# Nanobody variants against a MoaD/ThiS family protein

Target, a MoaD/ThiS family protein from Paenibacillaceae: MRIEASVPGLLTDCTGGRAKFPLEADTLREALDRMFSDYPLLKRHVYNENGEVRKHVLLCYNKDNIDWLDDLDIPLRPGDKLFVMQLVSGG

Starting binder, a nanobody numbered sequentially along its chain: QVQLQESGGGLVQAGGSLRLSCAASGQTSDIMMMGWFRQAPGKEREFVALILMRRGKTYYADSVQGRFTISRDNAETTVYLQMNSLKPEDTAVYYCAAAKELTSPEIQDLDYWGQGTQVTVSS

Structure prediction before any mutation:
Amino acid sequence: MRIEASVPGLLTDCTGGRAKFPLEADTLREALDRMFSDYPLLKRHVYNENGEVRKHVLLCYNKDNIDWLDDLDIPLRPGDKLFVMQLVSGG
Amino acid sequence: QVQLQESGGGLVQAGGSLRLSCAASGQTSDIMMMGWFRQAPGKEREFVALILMRRGKTYYADSVQGRFTISRDNAETTVYLQMNSLKPEDTAVYYCAAAKELTSPEIQDLDYWGQGTQVTVSS
């Protein structure tokens, strides 16, 4: 299943200059694993050294914060989206 | 489709408190997030606080963490910002914003915006 991932402009250097890019996966876990395997610098901006999502990062699968999901082995559907957002004050 | 109206701004002494309200009207049942932003004179608009509507998860800018609290009233789709221990640097126009879906990973690109309410903190 092909889904779209999006990163903010400040992180496009971590994703080959692309703010939006496809991920080919069957489950959400597989999509996340593939994204961070393809873009290890992105992983460092999303997760802290303890493997937790950073305080100022919102990682959403569709309308869900992934921290709320009990199981990431969710089957992907056409049109599903994955967002990495940074909740930073000001510019 | 969605209209946002802020209220509760005003003049307050440093160390004081204000409570802002943002009333959403129109087709509001599918709003996924609401938040507060502010813009001081000569500065760019900056993120203050966000609440995800489904489960109430909240996020704060570092500059307001521990002093400001975002909350909501589920019955009327109204969001509040309780601002305590106010400082002169909190002086700004405060904007409410909302989105029904994510179309951008940039938090400043929410779809619906209010007209703003002035908060002035005097020393």

All structures and effects on binding are computed in silico, not measured.

## p.Asp30His

Binder Asp30, in CDR1, has no stable contact with the target. With p.Asp30His, predicted affinity holds steady. His30 finds no partner either, which probably explains the indifference. Elsewhere, binder Phe47 loses its contact with target Val88 at no evident cost. The starting design remains the current lead.

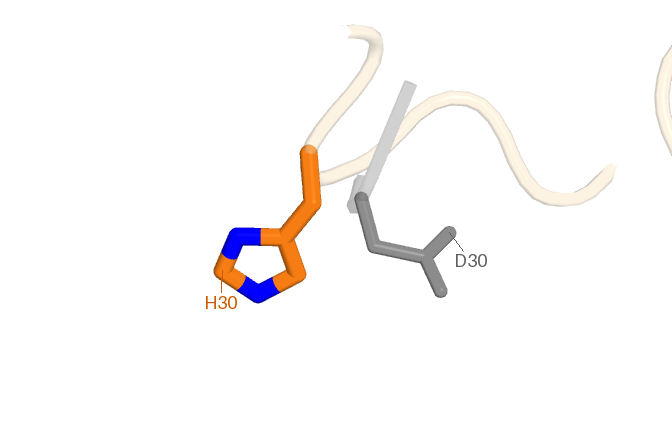
The p.Asp30His site, with no target residue near enough to draw; close-ups show the old side chain in gray, the new one in orange and target residues in blue. Throughout, dashed lines are the polar contacts of just the one model drawn; a bond that most other predictions lack is treated as absent in the text.

## p.Arg55Tyr and p.Pro105Glu

Binder Arg55, in CDR2, rests against target Trp68 and hydrogen-bonds to its backbone, while Pro105, in CDR3, sits on target Ser6, Val7 and Pro8. The predicted call on p.Arg55Tyr with p.Pro105Glu: far worse. The variant cannot be placed reliably on the target, so there are no new contacts to read. Either mutation could be responsible, and neither is kept.

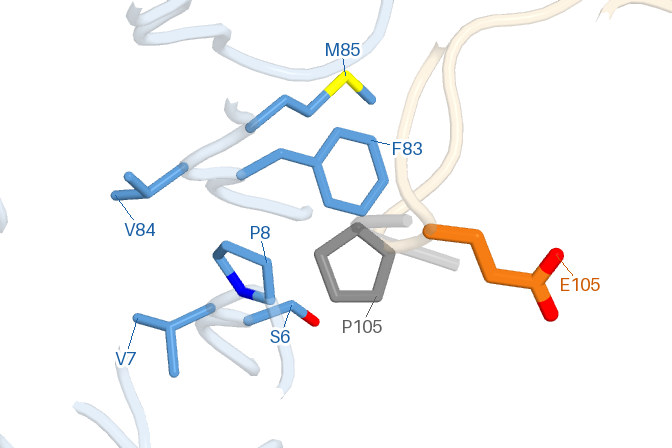
The p.Pro105Glu site, with target Ser6 to Pro8 and Phe83 to Met85.

## p.Asp30Glu and p.Tyr59Phe

Binder Asp30 has no steady partner. Tyr59, in CDR2, lies against target Leu58 and Leu87 and hydrogen-bonds to target Asn65. Consider p.Asp30Glu with p.Tyr59Phe, a pair that improves modelled binding.

Glu30 just reaches target Lys63, and Phe59 keeps both leucine contacts while giving up the hydrogen bond. The longer acid may benefit from the nearby positive charge, and a plain aromatic ring suits the leucines, but the gain cannot be assigned to either alone. This variant becomes the current lead.

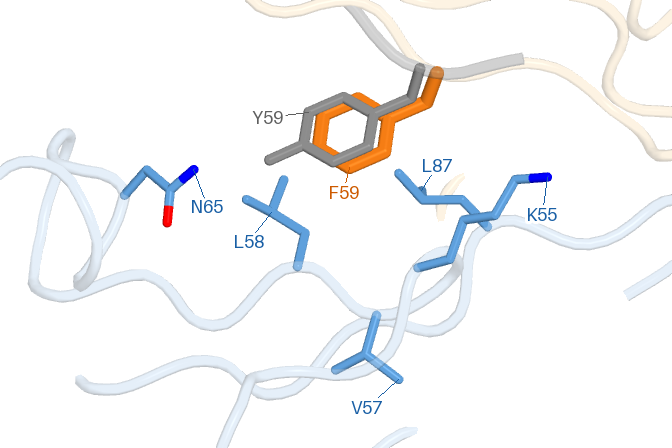
The p.Tyr59Phe site, with target Lys55, Val57, Leu58, Asn65 and Leu87.

## p.Leu102Phe

Binder Leu102, in CDR3, fits against Cys60, Phe83 and Met85, a hydrophobic patch on the target's strands. Under p.Leu102Phe, predicted affinity falls sharply. Phe102 retains all three partners and even adds target Leu58, so lost contacts are not the explanation. The larger, rigid ring may fit the patch poorly. Leu102 stays.

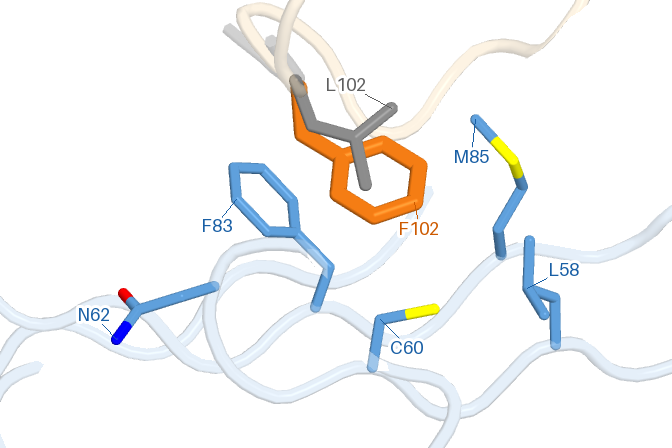
The p.Leu102Phe site, with target Leu58, Cys60, Asn62, Phe83 and Met85.

## p.Phe59Tyr and p.Gln108Asp

Binder Phe59 covers target Leu58 and Leu87, and Gln108, in CDR3, grazes target Val88 and Gly90. The computed call on p.Phe59Tyr with p.Gln108Asp: worse.

Tyr59 keeps the leucines and recovers the hydrogen bond to target Asn65. Asp108 has no lasting contact, and binder Phe47 loses target Val88. A short, charged side chain may be a poor neighbor for this nonpolar stretch, though the two mutations are not separated here. The current lead stands.

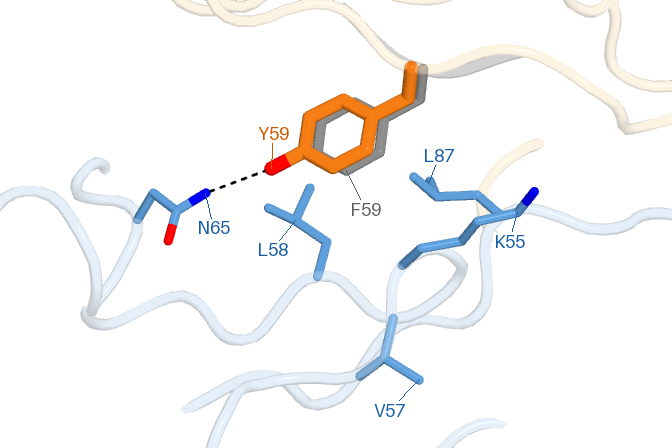
The p.Phe59Tyr site, with target Lys55, Val57, Leu58, Asn65 and Leu87.

## p.Phe59Leu

The ring of binder Phe59 spans target Leu58 and Leu87. Consider p.Phe59Leu, which greatly worsens predicted binding. No dependable bound arrangement emerges. Since phenylalanine and tyrosine both reach the two leucines, the position probably needs a broad aromatic face, and hydrophobicity alone is not enough. Phe59 is retained.

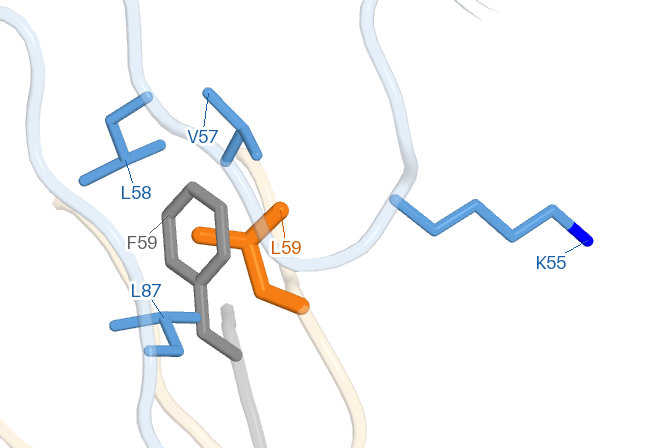
The p.Phe59Leu site, with target Lys55, Val57, Leu58 and Leu87.

## p.Lys57Leu and p.Ser104Trp

Binder Lys57, in CDR2, leans on target Trp68, and Ser104, in CDR3, only brushes target Phe83 and Met85. When the binder carries p.Lys57Leu and p.Ser104Trp, its expected affinity drops steeply, and its position on the target becomes uncertain. Tryptophan may be too large for the space serine occupies, or leucine may replace the long lysine chain poorly. Both mutations are discarded.

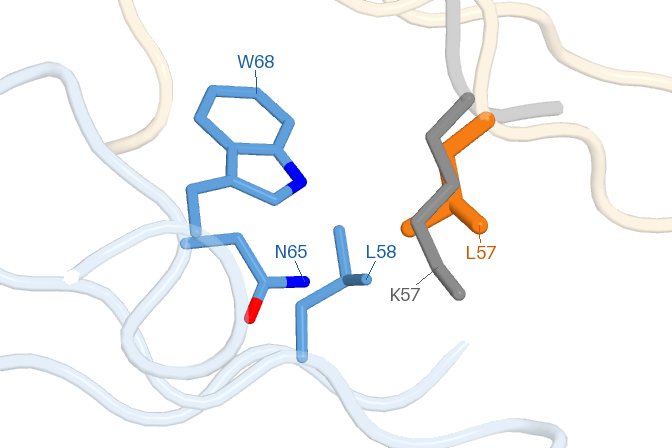
The p.Lys57Leu site, with target Leu58, Asn65 and Trp68.

## p.Pro105Glu

Binder Pro105 nestles against target Ser6, Val7 and Pro8, where a strand runs into a loop. The predicted call on p.Pro105Glu alone: far worse. Again no credible complex forms, so this mutation could by itself account for the earlier result with p.Arg55Tyr. A longer, charged side chain is probably hard to accommodate on this largely nonpolar surface. The current lead is unchanged.

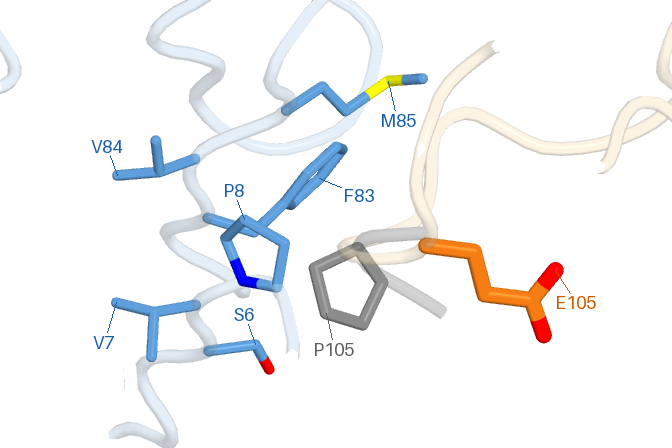
The p.Pro105Glu site, with target Ser6 to Pro8 and Phe83 to Met85.

## p.Leu50Ile

Binder Leu50, in CDR2, touches target Leu87. Consider p.Leu50Ile, which weakens modelled binding. Ile50 no longer holds a steady contact with the target. Isoleucine is the same size but branches closer to the backbone, which probably draws its bulk away from target Leu87. Leu50 stays.

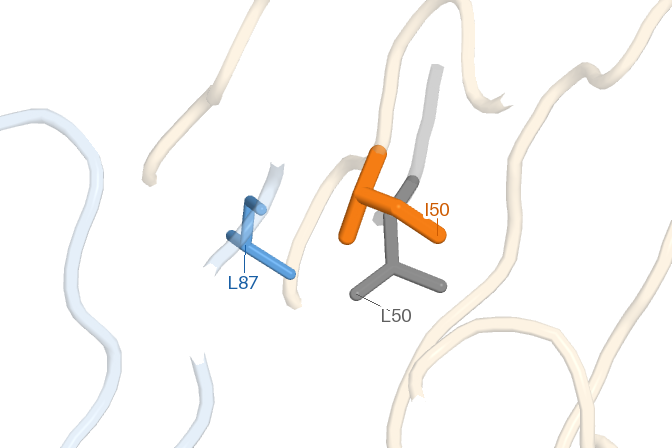
The p.Leu50Ile site, with target Leu87.

## p.Ser104Leu

Binder Ser104 lies at the edge of target Phe83 and Met85, in faint contact with both. With p.Ser104Leu, predicted affinity falls a long way. Leu104 does not settle against the target, and binder Phe47 loses target Val88. Together with the tryptophan variant, this suggests that a bulky residue here disturbs how CDR3 sits. Ser104 is retained.

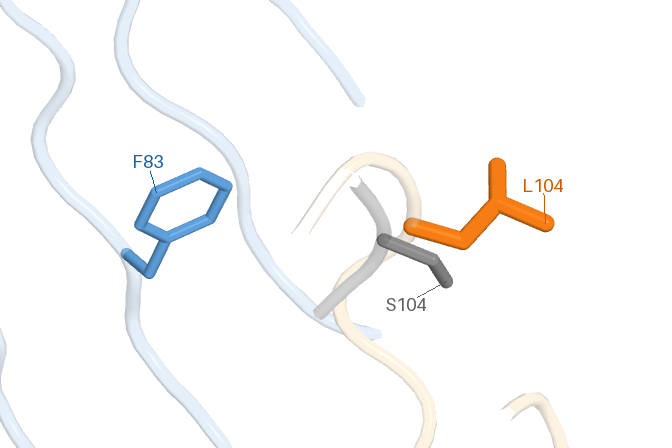
The p.Ser104Leu site, with target Phe83.

## p.Arg54Lys and p.Leu102Ile

Binder Arg54, in CDR2, forms a salt bridge with target Asp64 and rests on target Trp68. Leu102 occupies the target patch of Cys60, Phe83 and Met85. The computed call on p.Arg54Lys with p.Leu102Ile: no real difference.

Both new residues reproduce the old contacts. Lysine still offers a positive charge on a long chain, and isoleucine, unlike phenylalanine, preserves leucine's volume, which likely explains the tolerance. The current lead stays as it is.

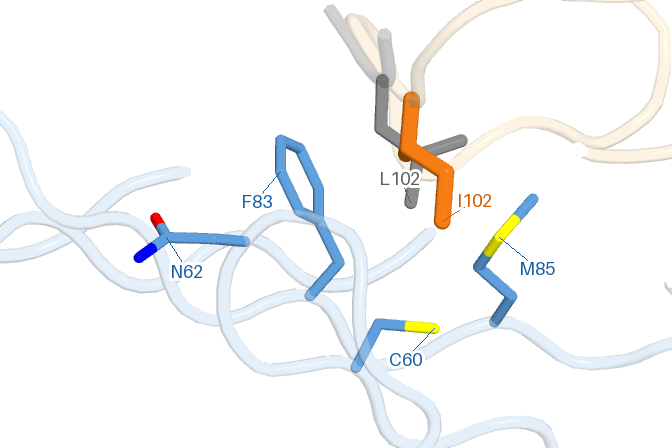
The p.Leu102Ile site, with target Cys60, Asn62, Phe83 and Met85.

## p.Leu52Phe and p.Arg55Ser

In the current lead, binder Leu52, in CDR2, contacts target Leu58 and Trp68, and Arg55 also lies on that tryptophan. Consider p.Leu52Phe with p.Arg55Ser, which leaves predicted binding about where it was.

Phe52 keeps target Leu58 and trades Trp68 for Cys60 and Asn65, while Ser55 still touches target Trp68. Binder Asp62 gains packing against target His56, but binder Phe47 and Leu50 lose target Val88 and Leu87, respectively. The gains and losses may cancel, and the pair is not carried forward.

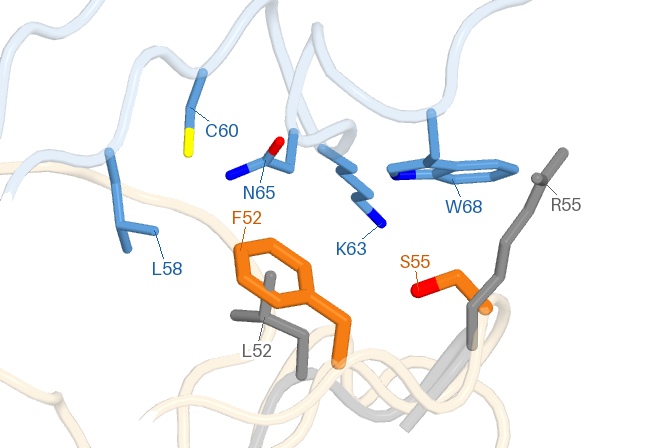
The p.Leu52Phe and p.Arg55Ser sites, with target Leu58, Cys60, Lys63, Asn65 and Trp68.

## p.Met32Asp

Binder Met32, in CDR1, lies along Lys63 in a target loop. Through p.Met32Asp, computed affinity falls heavily. This happens even though Asp32 forms a salt bridge with that lysine and binder Arg55 regains its hydrogen bond to the backbone of target Trp68. The ion pair probably does not repay the cost of stripping water from aspartate and losing methionine's nonpolar packing. Met32 stays.

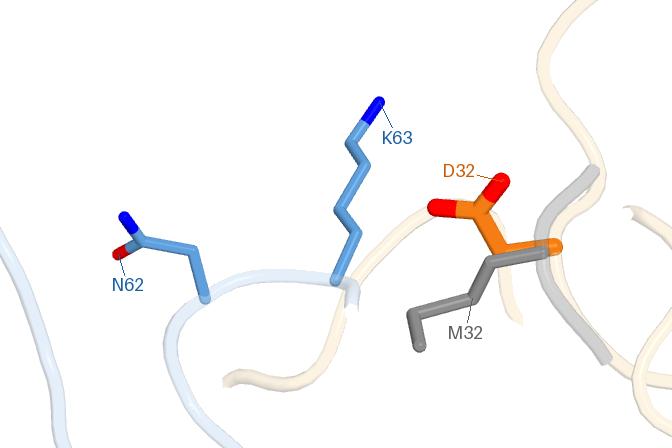
The p.Met32Asp site, with target Asn62 and Lys63.

## p.Lys57Arg

Binder Lys57 rests against Trp68, in a helix of the target. The predicted call on p.Lys57Arg: worse. Arg57 leaves the tryptophan and forms a salt bridge with target Asp67. As at position 32, nonpolar packing is exchanged for an ion pair, and the packing appears to be worth more. Lys57 is kept.

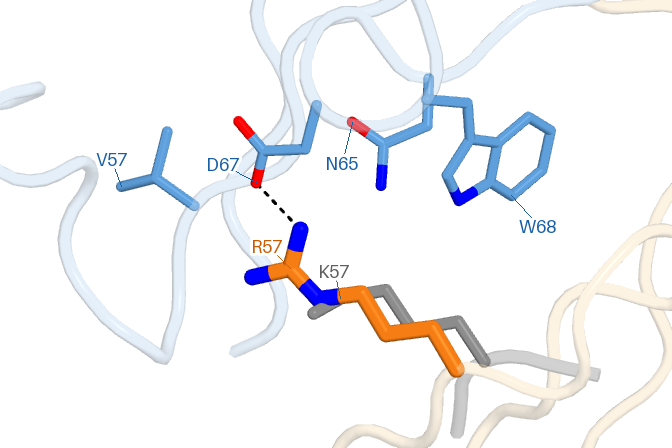
The p.Lys57Arg site, with target Val57, Asn65, Asp67 and Trp68.

## p.Leu52Met and p.Arg55Lys

Binder Leu52 touches target Leu58 and Trp68, and Arg55 also meets that tryptophan. Consider p.Leu52Met with p.Arg55Lys, which strengthens predicted binding.

Met52 holds both partners and adds target Asn65, while Lys55 maintains the contact with target Trp68. Flexible, unbranched methionine may fill the space among these residues more completely, although this variant alone cannot divide the credit. Both mutations enter the current lead.

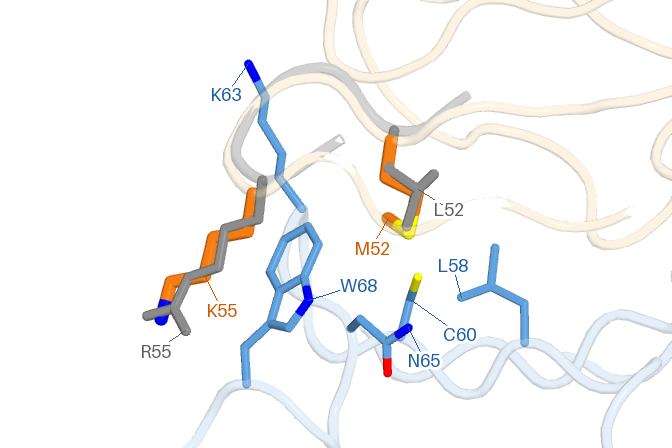
The p.Leu52Met and p.Arg55Lys sites, with target Leu58, Cys60, Lys63, Asn65 and Trp68.

## p.Met52Leu and p.Phe59Tyr

Binder Met52 contacts target Leu58, Asn65 and Trp68, and Phe59 lies across target Leu58 and Leu87. With p.Met52Leu and p.Phe59Tyr, both returns to starting residues, modelled affinity falls. Leu52 loses target Asn65, while Tyr59 hydrogen-bonds to it and keeps the leucines. The hydrogen bond may be a poor substitute for methionine's packing. The current lead holds.

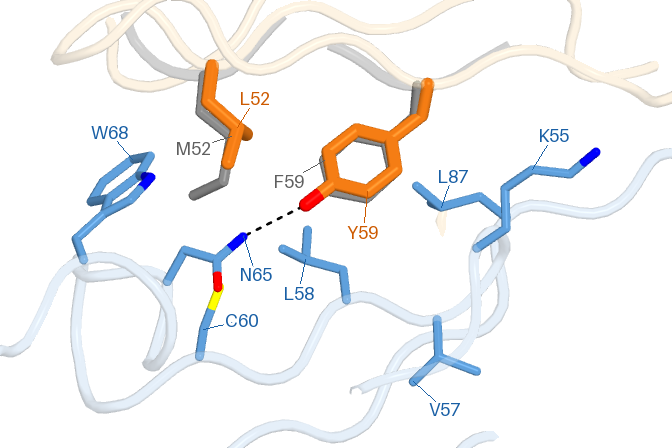
The p.Met52Leu and p.Phe59Tyr sites, with target Lys55, Val57, Leu58, Cys60, Asn65, Trp68 and Leu87.

## p.Phe59Tyr

Binder Phe59 again starts on target Leu58 and Leu87, and this time Met52 stays in place. The computed call on p.Phe59Tyr: about the same. Tyr59 keeps both contacts and adds the hydrogen bond to target Asn65, so the ring seems to matter and the hydroxyl seems optional.

The preceding variant differs from this one only at position 52, which points to methionine as preferable to leucine there. Phe59 remains in the current lead.

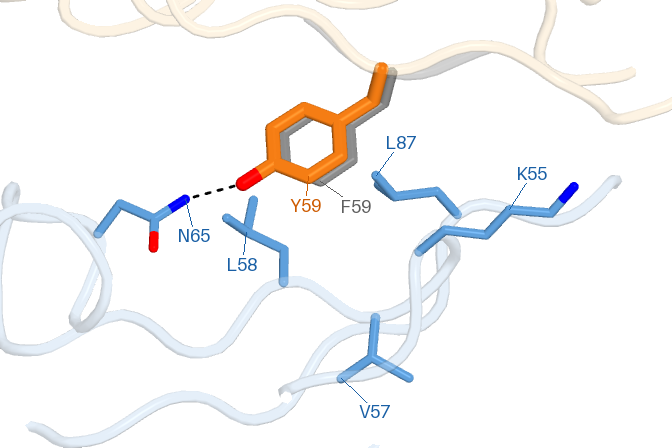
The p.Phe59Tyr site, with target Lys55, Val57, Leu58, Asn65 and Leu87.

## p.Ile107Leu

Binder Ile107, in CDR3, sits against target Met85 and Leu87. Consider p.Ile107Leu, which worsens expected binding. Leu107 touches the same two residues, so the contacts do not explain the decline. Isoleucine's branching may give a closer fit or a steadier loop. Ile107 stays.

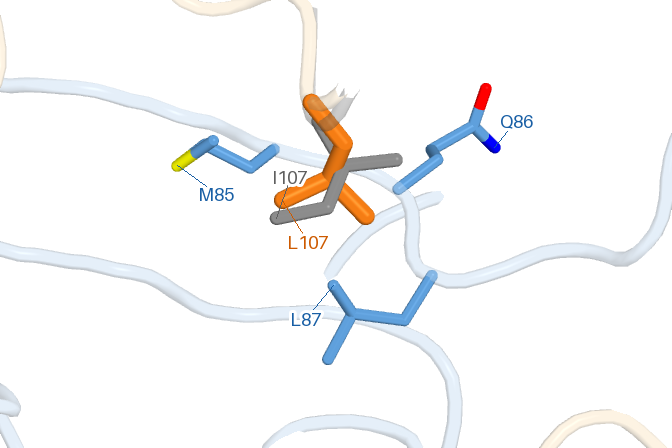
The p.Ile107Leu site, with target Met85, Gln86 and Leu87.

## p.Pro105Ala

Binder Pro105 rests on target Ser6, Val7 and Pro8. With p.Pro105Ala, predicted affinity rises. Ala105 keeps all three contacts, binder Thr103 gains a backbone hydrogen bond to target Lys20, and framework Glu46 now touches target Ser89.

Alanine stays small and nonpolar, unlike glutamate, and removing the proline ring may let CDR3 relax into a better fit. This variant becomes the current lead.

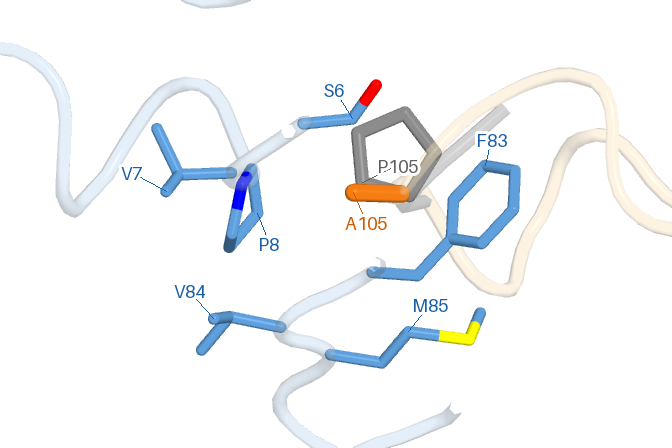
The p.Pro105Ala site, with target Ser6 to Pro8 and Phe83 to Met85.

## The resulting design

The best design overall carries p.Asp30Glu, p.Leu52Met, p.Arg55Lys, p.Tyr59Phe and p.Pro105Ala. Its interface is modelled with confidence, and it is predicted to bind far better than the starting nanobody.

Final binder: QVQLQESGGGLVQAGGSLRLSCAASGQTSEIMMMGWFRQAPGKEREFVALIMMRKGKTFYADSVQGRFTISRDNAETTVYLQMNSLKPEDTAVYYCAAAKELTSAEIQDLDYWGQGTQVTVSS

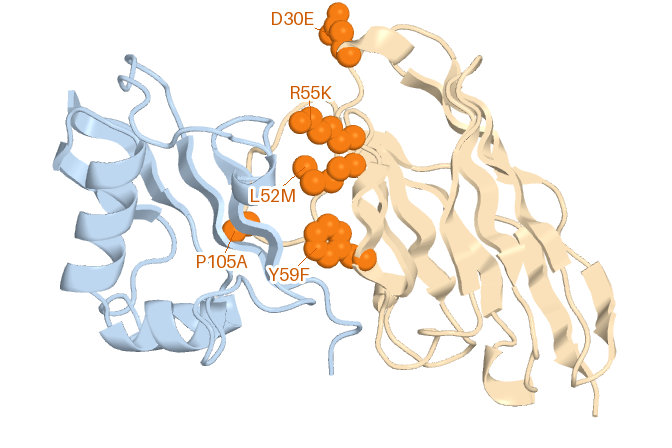
The whole final complex, with the target in pale blue, the binder in pale orange and side chains that differ from the start as orange spheres.

## What this target wants from a binder

The predictions favor closely fitted nonpolar side chains over target Leu58, Cys60, Phe83, Met85 and Leu87. In the binder, that means leucine at 50, methionine at 52, an aromatic ring at 59, leucine or probably isoleucine at 102, and isoleucine at 107. Binder Phe47 adds packing on target Leu87 and Val88.

Around target Trp68 and the loop holding Lys63 and Asp64, the predictions favor long binder side chains: methionine at 32, a positive residue at 54, and lysine at 57. Binder position 55 appears more forgiving. In CDR3, they favor small residues at 104 and 105, with alanine at 105 against target Ser6, Val7 and Pro8.

The changes to avoid, by these predictions, are extra bulk at binder positions 102 and 104, glutamate at 105, loss of the ring at 59, and leucine–isoleucine swaps at 50 and 107. Trading packing for a salt bridge at 32 or 57 also lowers predicted affinity.